Engineer: The target is the pili assembly chaperone C-terminal domain-containing protein from Enterobacter sp. RHBSTW-00175: MSKLAASPSTPWDKLVWKTTGNTLVVSNPSPYVVRLSQQVKTLPSGNKGMLSKTWILPGETETIKMEKPVTDSQIKIFPASRFGIAVNDYTAAVNK

The starting nanobody, numbered sequentially, is: QVQLVESGGGLVQAGGSLRLSCAASGSISDLLISGWYRQAPGKQRELVATIDFNGNIAYADSVKGRFTISRDNAKNTVYLQMNSLKPEDTAVYYCRHTDLYGGRPYSYWGQGTQVTVSS

In silico complex, binder last:
Amino acid sequence: MSKLAASPSTPWDKLVWKTTGNTLVVSNPSPYVVRLSQQVKTLPSGNKGMLSKTWILPGETETIKMEKPVTDSQIKIFPASRFGIAVNDYTAAVNK
Amino acid sequence: QVQLVESGGGLVQAGGSLRLSCAASGSISDLLISGWYRQAPGKQRELVATIDFNGNIAYADSVKGRFTISRDNAKNTVYLQMNSLKPEDTAVYYCRHTDLYGGRPYSYWGQGTQVTVSS
């Protein structure tokens, strides 16, 4: 009998961000639900996008509509804890 | 069109090992992520292991240290080495590939392979 598994303190750091042409795709390859604000911003340009909801389920992949074509190599996201409480922002790489 | 075929399932005693393979037929264009999922009777399908296009790996807590996911890109094949098997690992195991085509993700699922672990 396993005990209840605790999610890692920063499960958003497992998200995979990839661009192909004009689109940005996020995937959650982990077994944990990742909670975050819908707003995302690529850096340094400040190009903005919106997730469809405030969570990404295990194994879920989403294409994100960005205001402008994605040329940046970094993305700033605004995570929340598993209880929905905002935490420090996080910056991840955007893969090509 | 991509078709995925799992193999390597079967009946094994607790503590034993199995190696699952998932071969893809057809052209895979821009692979994003591959993974293994499982579904036991009366339960929802759950993620077991993933490997992304950069080789980053994640596991469900219940299998960490016992299962190893790997990929052979030349053969378009993903593997799941399952060691120290427990009766609780009994399930149909499905492989999944997600490709990008024109910037859009498309997922393909295998038909599943049964793994049965007896005590």

Analyst: All structures and binding changes here are computed predictions, not observations.

Engineer: The first mutant pairs Y59L with P105D. Binder Y59 grazes target P31, and CDR3's P105 rests on target T61. Would it outcompete the starting design?

Analyst: No, it is predicted to lose, and has no reliable pose. Burying a charge at 105 could be costly, but either edit may be responsible.

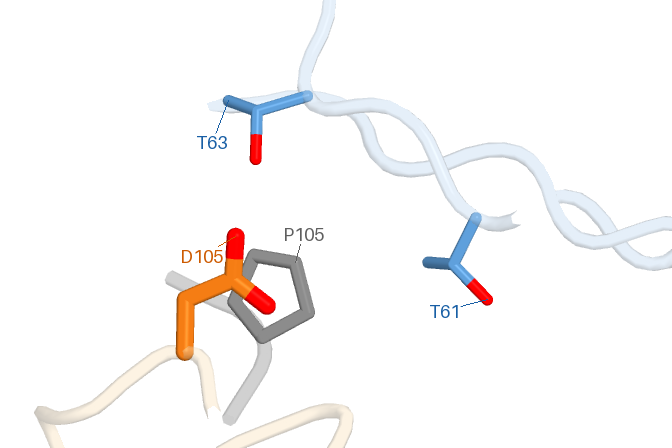
P105D overlaid on the earlier pose near target T61 and T63, with the old side chain gray, the new one orange and target residues blue. The close-ups each come from a single predicted structure, whose polar contacts are dashed; a bond that most other predictions lack is treated as absent in the text.

Engineer: In CDR3, R96 hydrogen-bonds to target G59's backbone, and G103's backbone to target T23. Assuming R96E with G103L were built, would it bind better?

Analyst: It is expected to fall short, with no dependable placement. Charge reversal or crowding at the former glycine could each explain that.

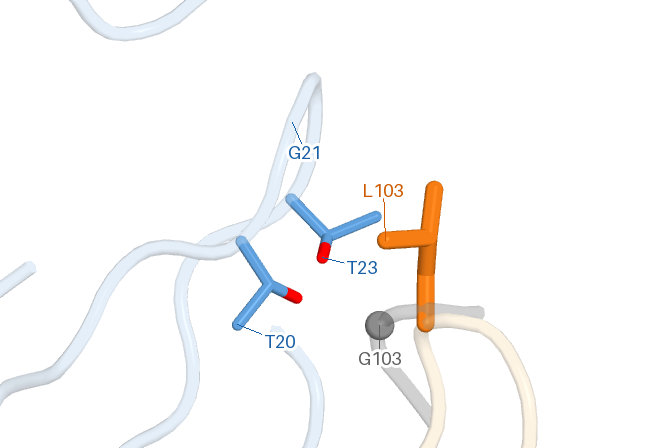
G103L overlaid on the earlier pose near target T20, G21 and T23.

Engineer: CDR1's L32 lies against target K18. Would L32S be worth keeping?

Analyst: No, predicted binding declines and the pose becomes uncertain. Serine is probably too small and polar to cover the lysine's hydrocarbon stem.

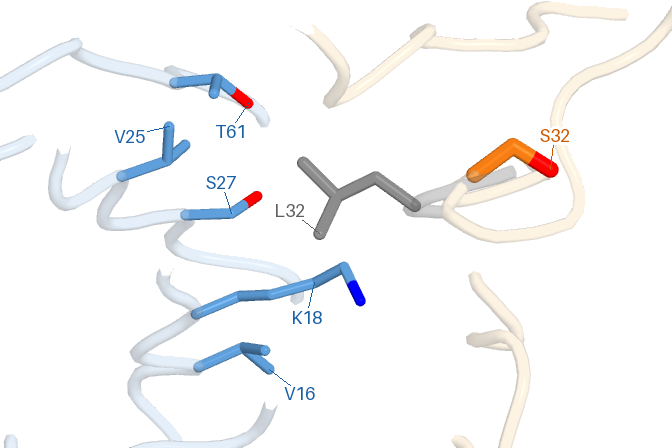
L32S overlaid on the earlier pose near target K18, V25 and S27.

Engineer: CDR3's T98 only brushes target T61. Is the binder improved by T98S?

Analyst: It appears not; modelled binding worsens, without a trustworthy pose. So faint a contact doesn't explain the loss.

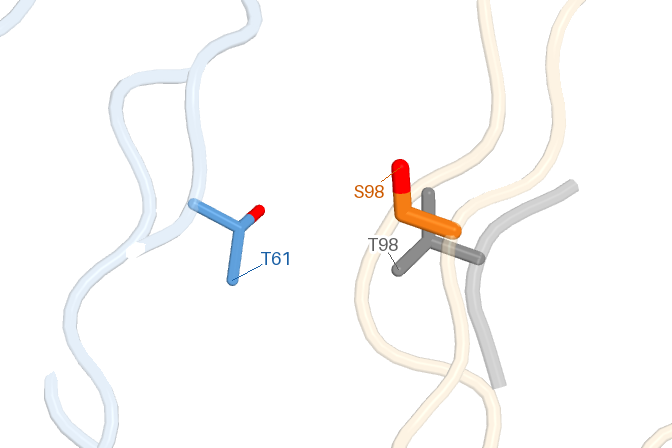
T98S beside target T61.

Engineer: CDR2's A58 just reaches target P29 and S30. What happens with A58F?

Analyst: Predicted binding improves, making this the working design. The ring packs against target K14, P29 and S30, which may outweigh binder D52 loosening from target V16.

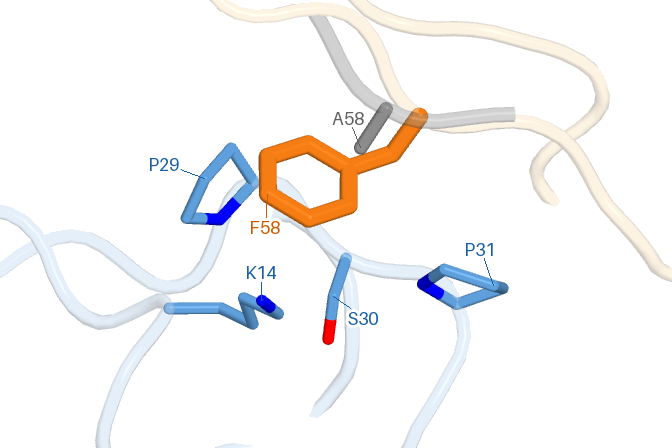
A58F with target K14, P29, S30 and P31.

Engineer: Would L32I, changing the leucine against target K18, outcompete the working design?

Analyst: Plausibly not; they are modelled as evenly matched, so leucine stays. Isoleucine keeps that contact, and binder T98 settles against target T61. Given the serine result, hydrophobic bulk seems to matter more than branching.

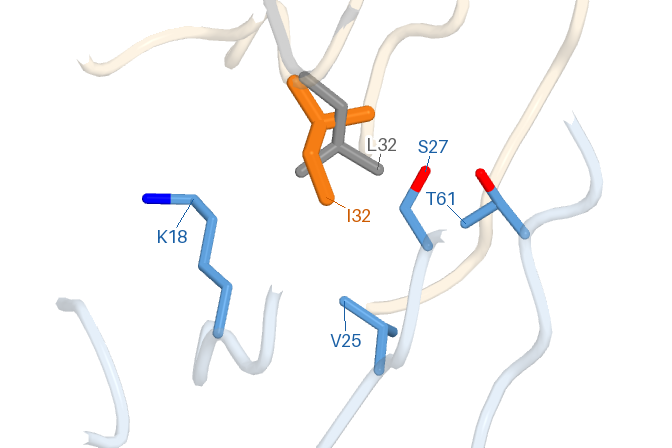
L32I with target K18, V25, S27 and T61.

Engineer: Suppose P105Q alone replaces the proline on target T61. Would that beat the working design?

Analyst: It is predicted to fall far short, with no convincing pose. A polar amide may be a poor replacement for nonpolar packing here.

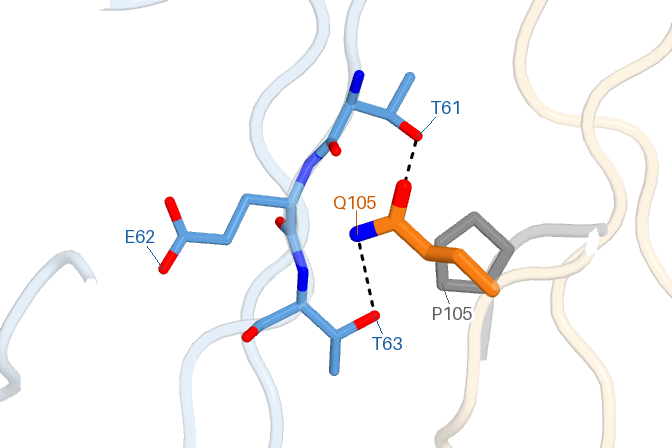
P105Q near target T61, E62 and T63.

Engineer: Binder F58 covers target K14, P29 and S30. Would F58S be worth adopting?

Analyst: No, computed binding declines, and the placement is unreliable. In this design, serine presumably gives up the ring's packing without compensation.

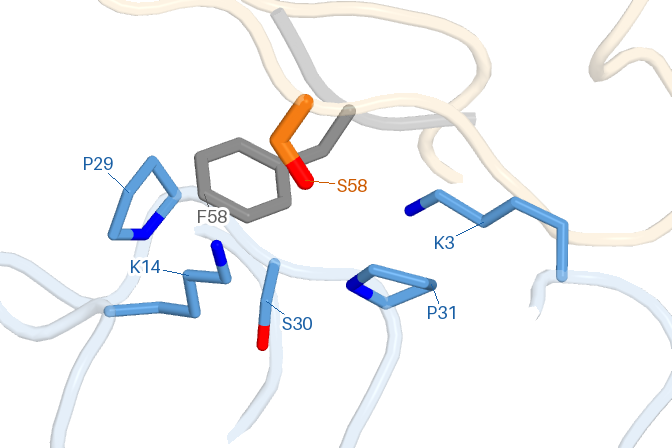
F58S near target K14, P29, S30 and P31.

Engineer: CDR2's D52 now hardly reaches target V16. Does D52V improve the binder?

Analyst: It appears so, by a large predicted margin, and it joins the working design. Valine packs against target V16 and P29. This nonpolar patch likely welcomes it over a carboxylate that must shed water without gaining a partner.

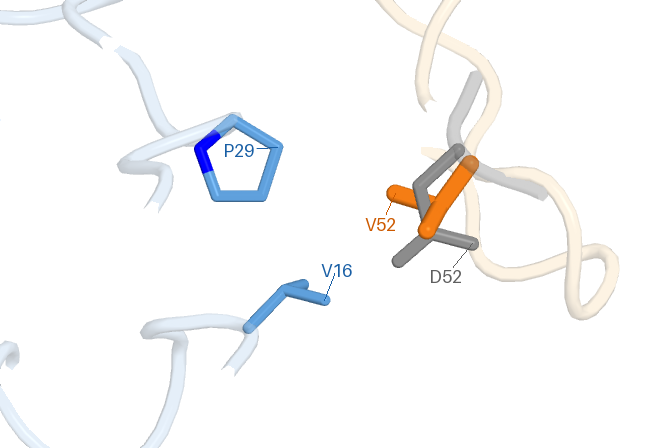
D52V with target V16 and P29.

Engineer: Next door, F53 leans on target K18 and N95. What happens with F53R?

Analyst: Predicted binding deteriorates sharply. Arginine still lies along target K18 and hydrogen-bonds to target K96's backbone, but its positive charge sits near K18's. Repulsion and the lost ring probably outweigh that bond.

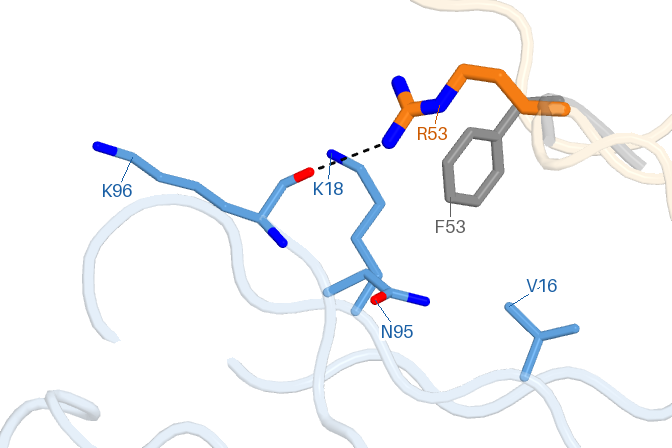
F53R with target V16, K18, N95 and K96.

Engineer: Would F58G with P105L outcompete the working design? Binder F58 covers target K14, P29 and S30, while P105 rests on target T61.

Analyst: Yes, it is predicted to win, and both edits carry forward. Glycine only skims target P29, while leucine spans target T61, E62 and T63. Binder L32 gains target V25, binder N56 gains target V16, and binder L100 leaves target K18. Binder R96 trades its backbone hydrogen bond for a salt bridge with target E60.

Leucine may supply nonpolar coverage that aspartate and glutamine lack, and glycine may let the binder reseat. Neither can be credited alone.

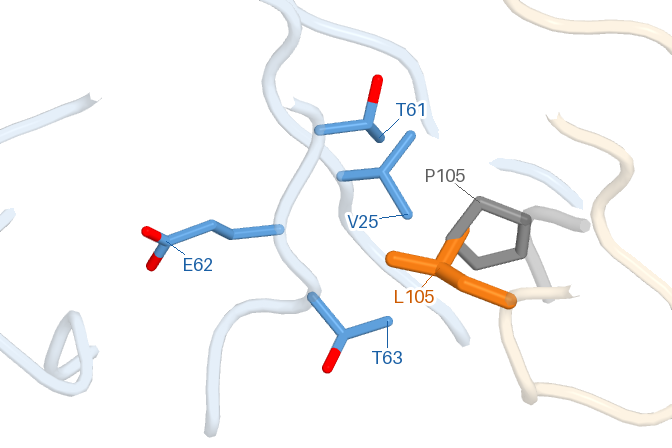
P105L with target V25, T61, E62 and T63.

Engineer: Binder F53 now contacts target V16, K18 and N95, and binder N54 grazes V16 and N95. If F53R with N54R were built, would it bind better?

Analyst: It is expected to fall far short, and no credible pose emerges. Added positive charge near target K18 is a likely cause, though N54R's share is unknown.

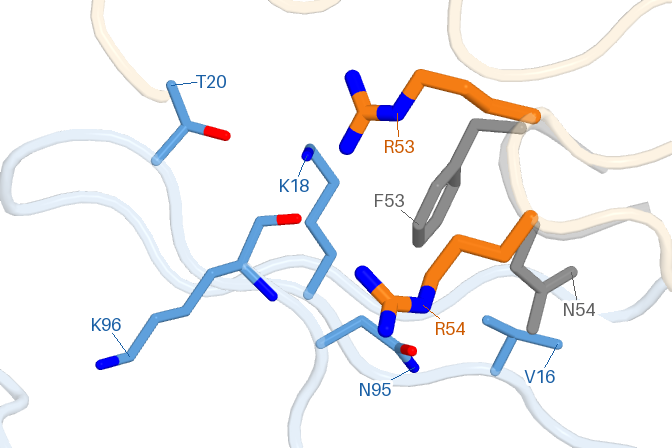
F53R and N54R overlaid on the earlier pose near target V16, K18, N95 and K96.

Engineer: Binder G58 skims target P29. Would G58K be worth keeping?

Analyst: No, modelled binding declines. Lysine reaches target K14, P29 and S30, as phenylalanine did. Binder R96 regains its backbone bond and T98 meets target T61, but binder L32 and N56 lose target V25 and V16. Bulk at 58 helped earlier, yet may disturb this newer fit, and lysine also brings a like charge toward target K14.

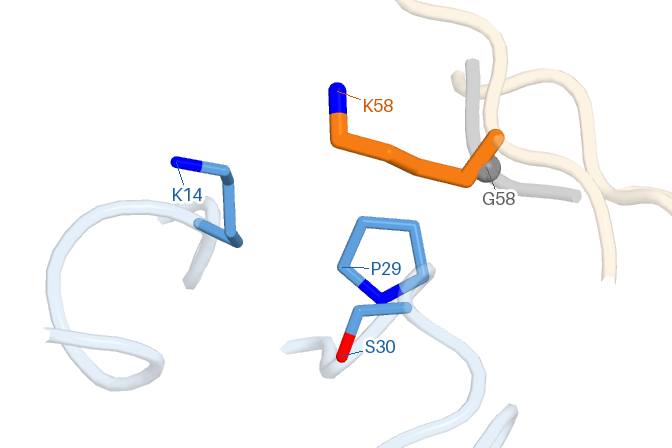
G58K with target K14, P29 and S30.

Engineer: Is the binder improved by N54Y, where asparagine lightly touches target V16 and N95?

Analyst: It appears not; predicted binding is much worse. Tyrosine packs on target K18 and N95 and hydrogen-bonds to target K96's backbone, but binder F53 loses target V16 and N95. The new ring seems to displace a more useful neighbor.

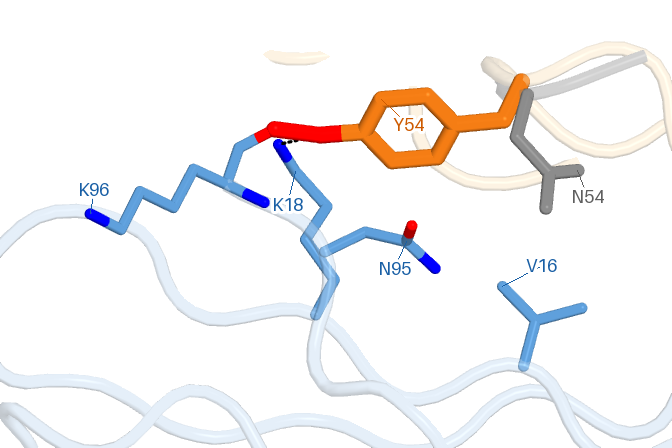
N54Y with target V16, K18, N95 and K96.

Engineer: CDR1's I33 sits against target P29. What happens with I33S?

Analyst: Computed binding deteriorates. Serine hydrogen-bonds to target T61, but the P29 packing goes. Binder T50 also loses its bond to that proline's backbone, and binder L100 leaves target V25. Isoleucine probably helps seat the surrounding contacts.

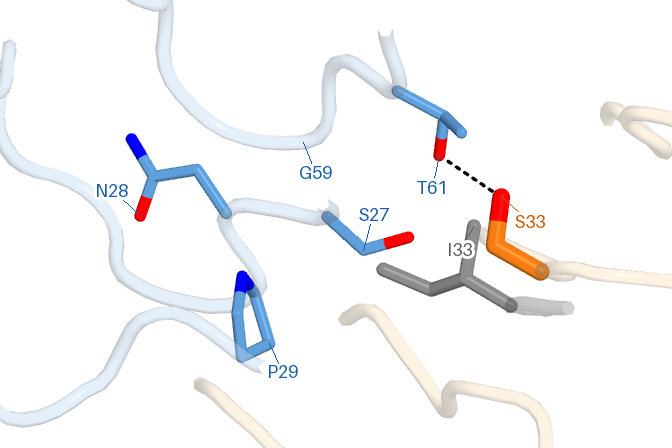
I33S with target S27, N28, P29, G59 and T61.

Engineer: CDR1's D30 forms a salt bridge with target K18 and a hydrogen bond with target T20, while binder Y59 grazes target P31. Would D30N with Y59I outcompete the working design?

Analyst: Plausibly not; predictions put them about level, so neither is kept. Asparagine retains the hydrogen bond without the salt bridge, isoleucine still grazes target P31, and binder N56 leaves target V16. The bridge may be dispensable, unless the edits offset each other.

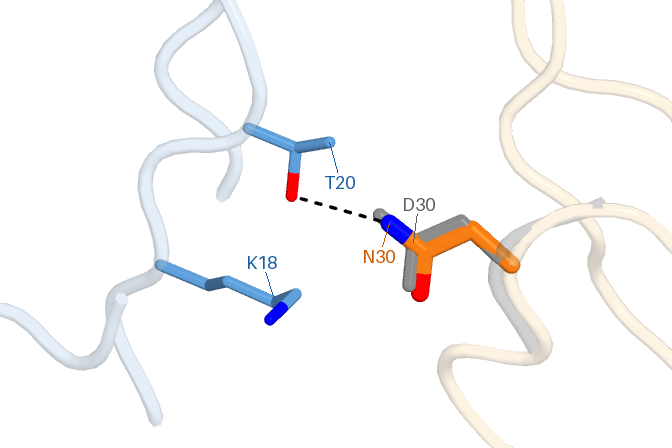
D30N with target K18 and T20.

Engineer: Which design comes out best overall?

Analyst: The one carrying D52V, A58G and P105L relative to the start. It is predicted to bind far better, with a confidently modelled interface: QVQLVESGGGLVQAGGSLRLSCAASGSISDLLISGWYRQAPGKQRELVATIVFNGNIGYADSVKGRFTISRDNAKNTVYLQMNSLKPEDTAVYYCRHTDLYGGRLYSYWGQGTQVTVSS

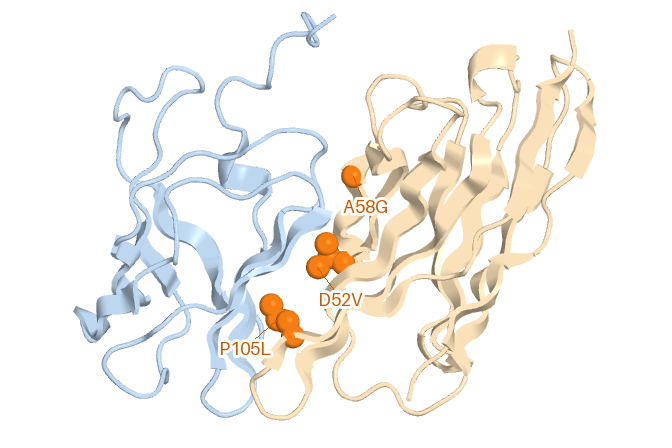
The final complex, with the target pale blue, the binder pale orange and side chains differing from the start as orange spheres.

Engineer: What does this target want from a binder?

Analyst: The predictions favor nonpolar coverage of its strands and the P29 loop. The clearest case is valine at binder 52, against target V16 and P29. They also favor isoleucine at 33 on target P29, leucine or isoleucine at 32 on target K18, and phenylalanine at 53 across target V16, K18 and N95. Leucine at 105, along target T61 to T63, does well when paired with glycine at 58.

The modelled polar links are binder D30 to target K18 and T20, T50 to target P29's backbone, D61 to target Y32, and R96 to target E60. Binder L47 packs on target P58, and L100 on target T20, T23 and V25. None of these binder positions is tested alone.

The predictions argue against positive charge near target K18, a bulky residue crowding binder F53, serine at binder 32, 33 or 98, and polar side chains at 105. New hydrogen bonds do not appear to repay the loss of well-fitted hydrophobic packing.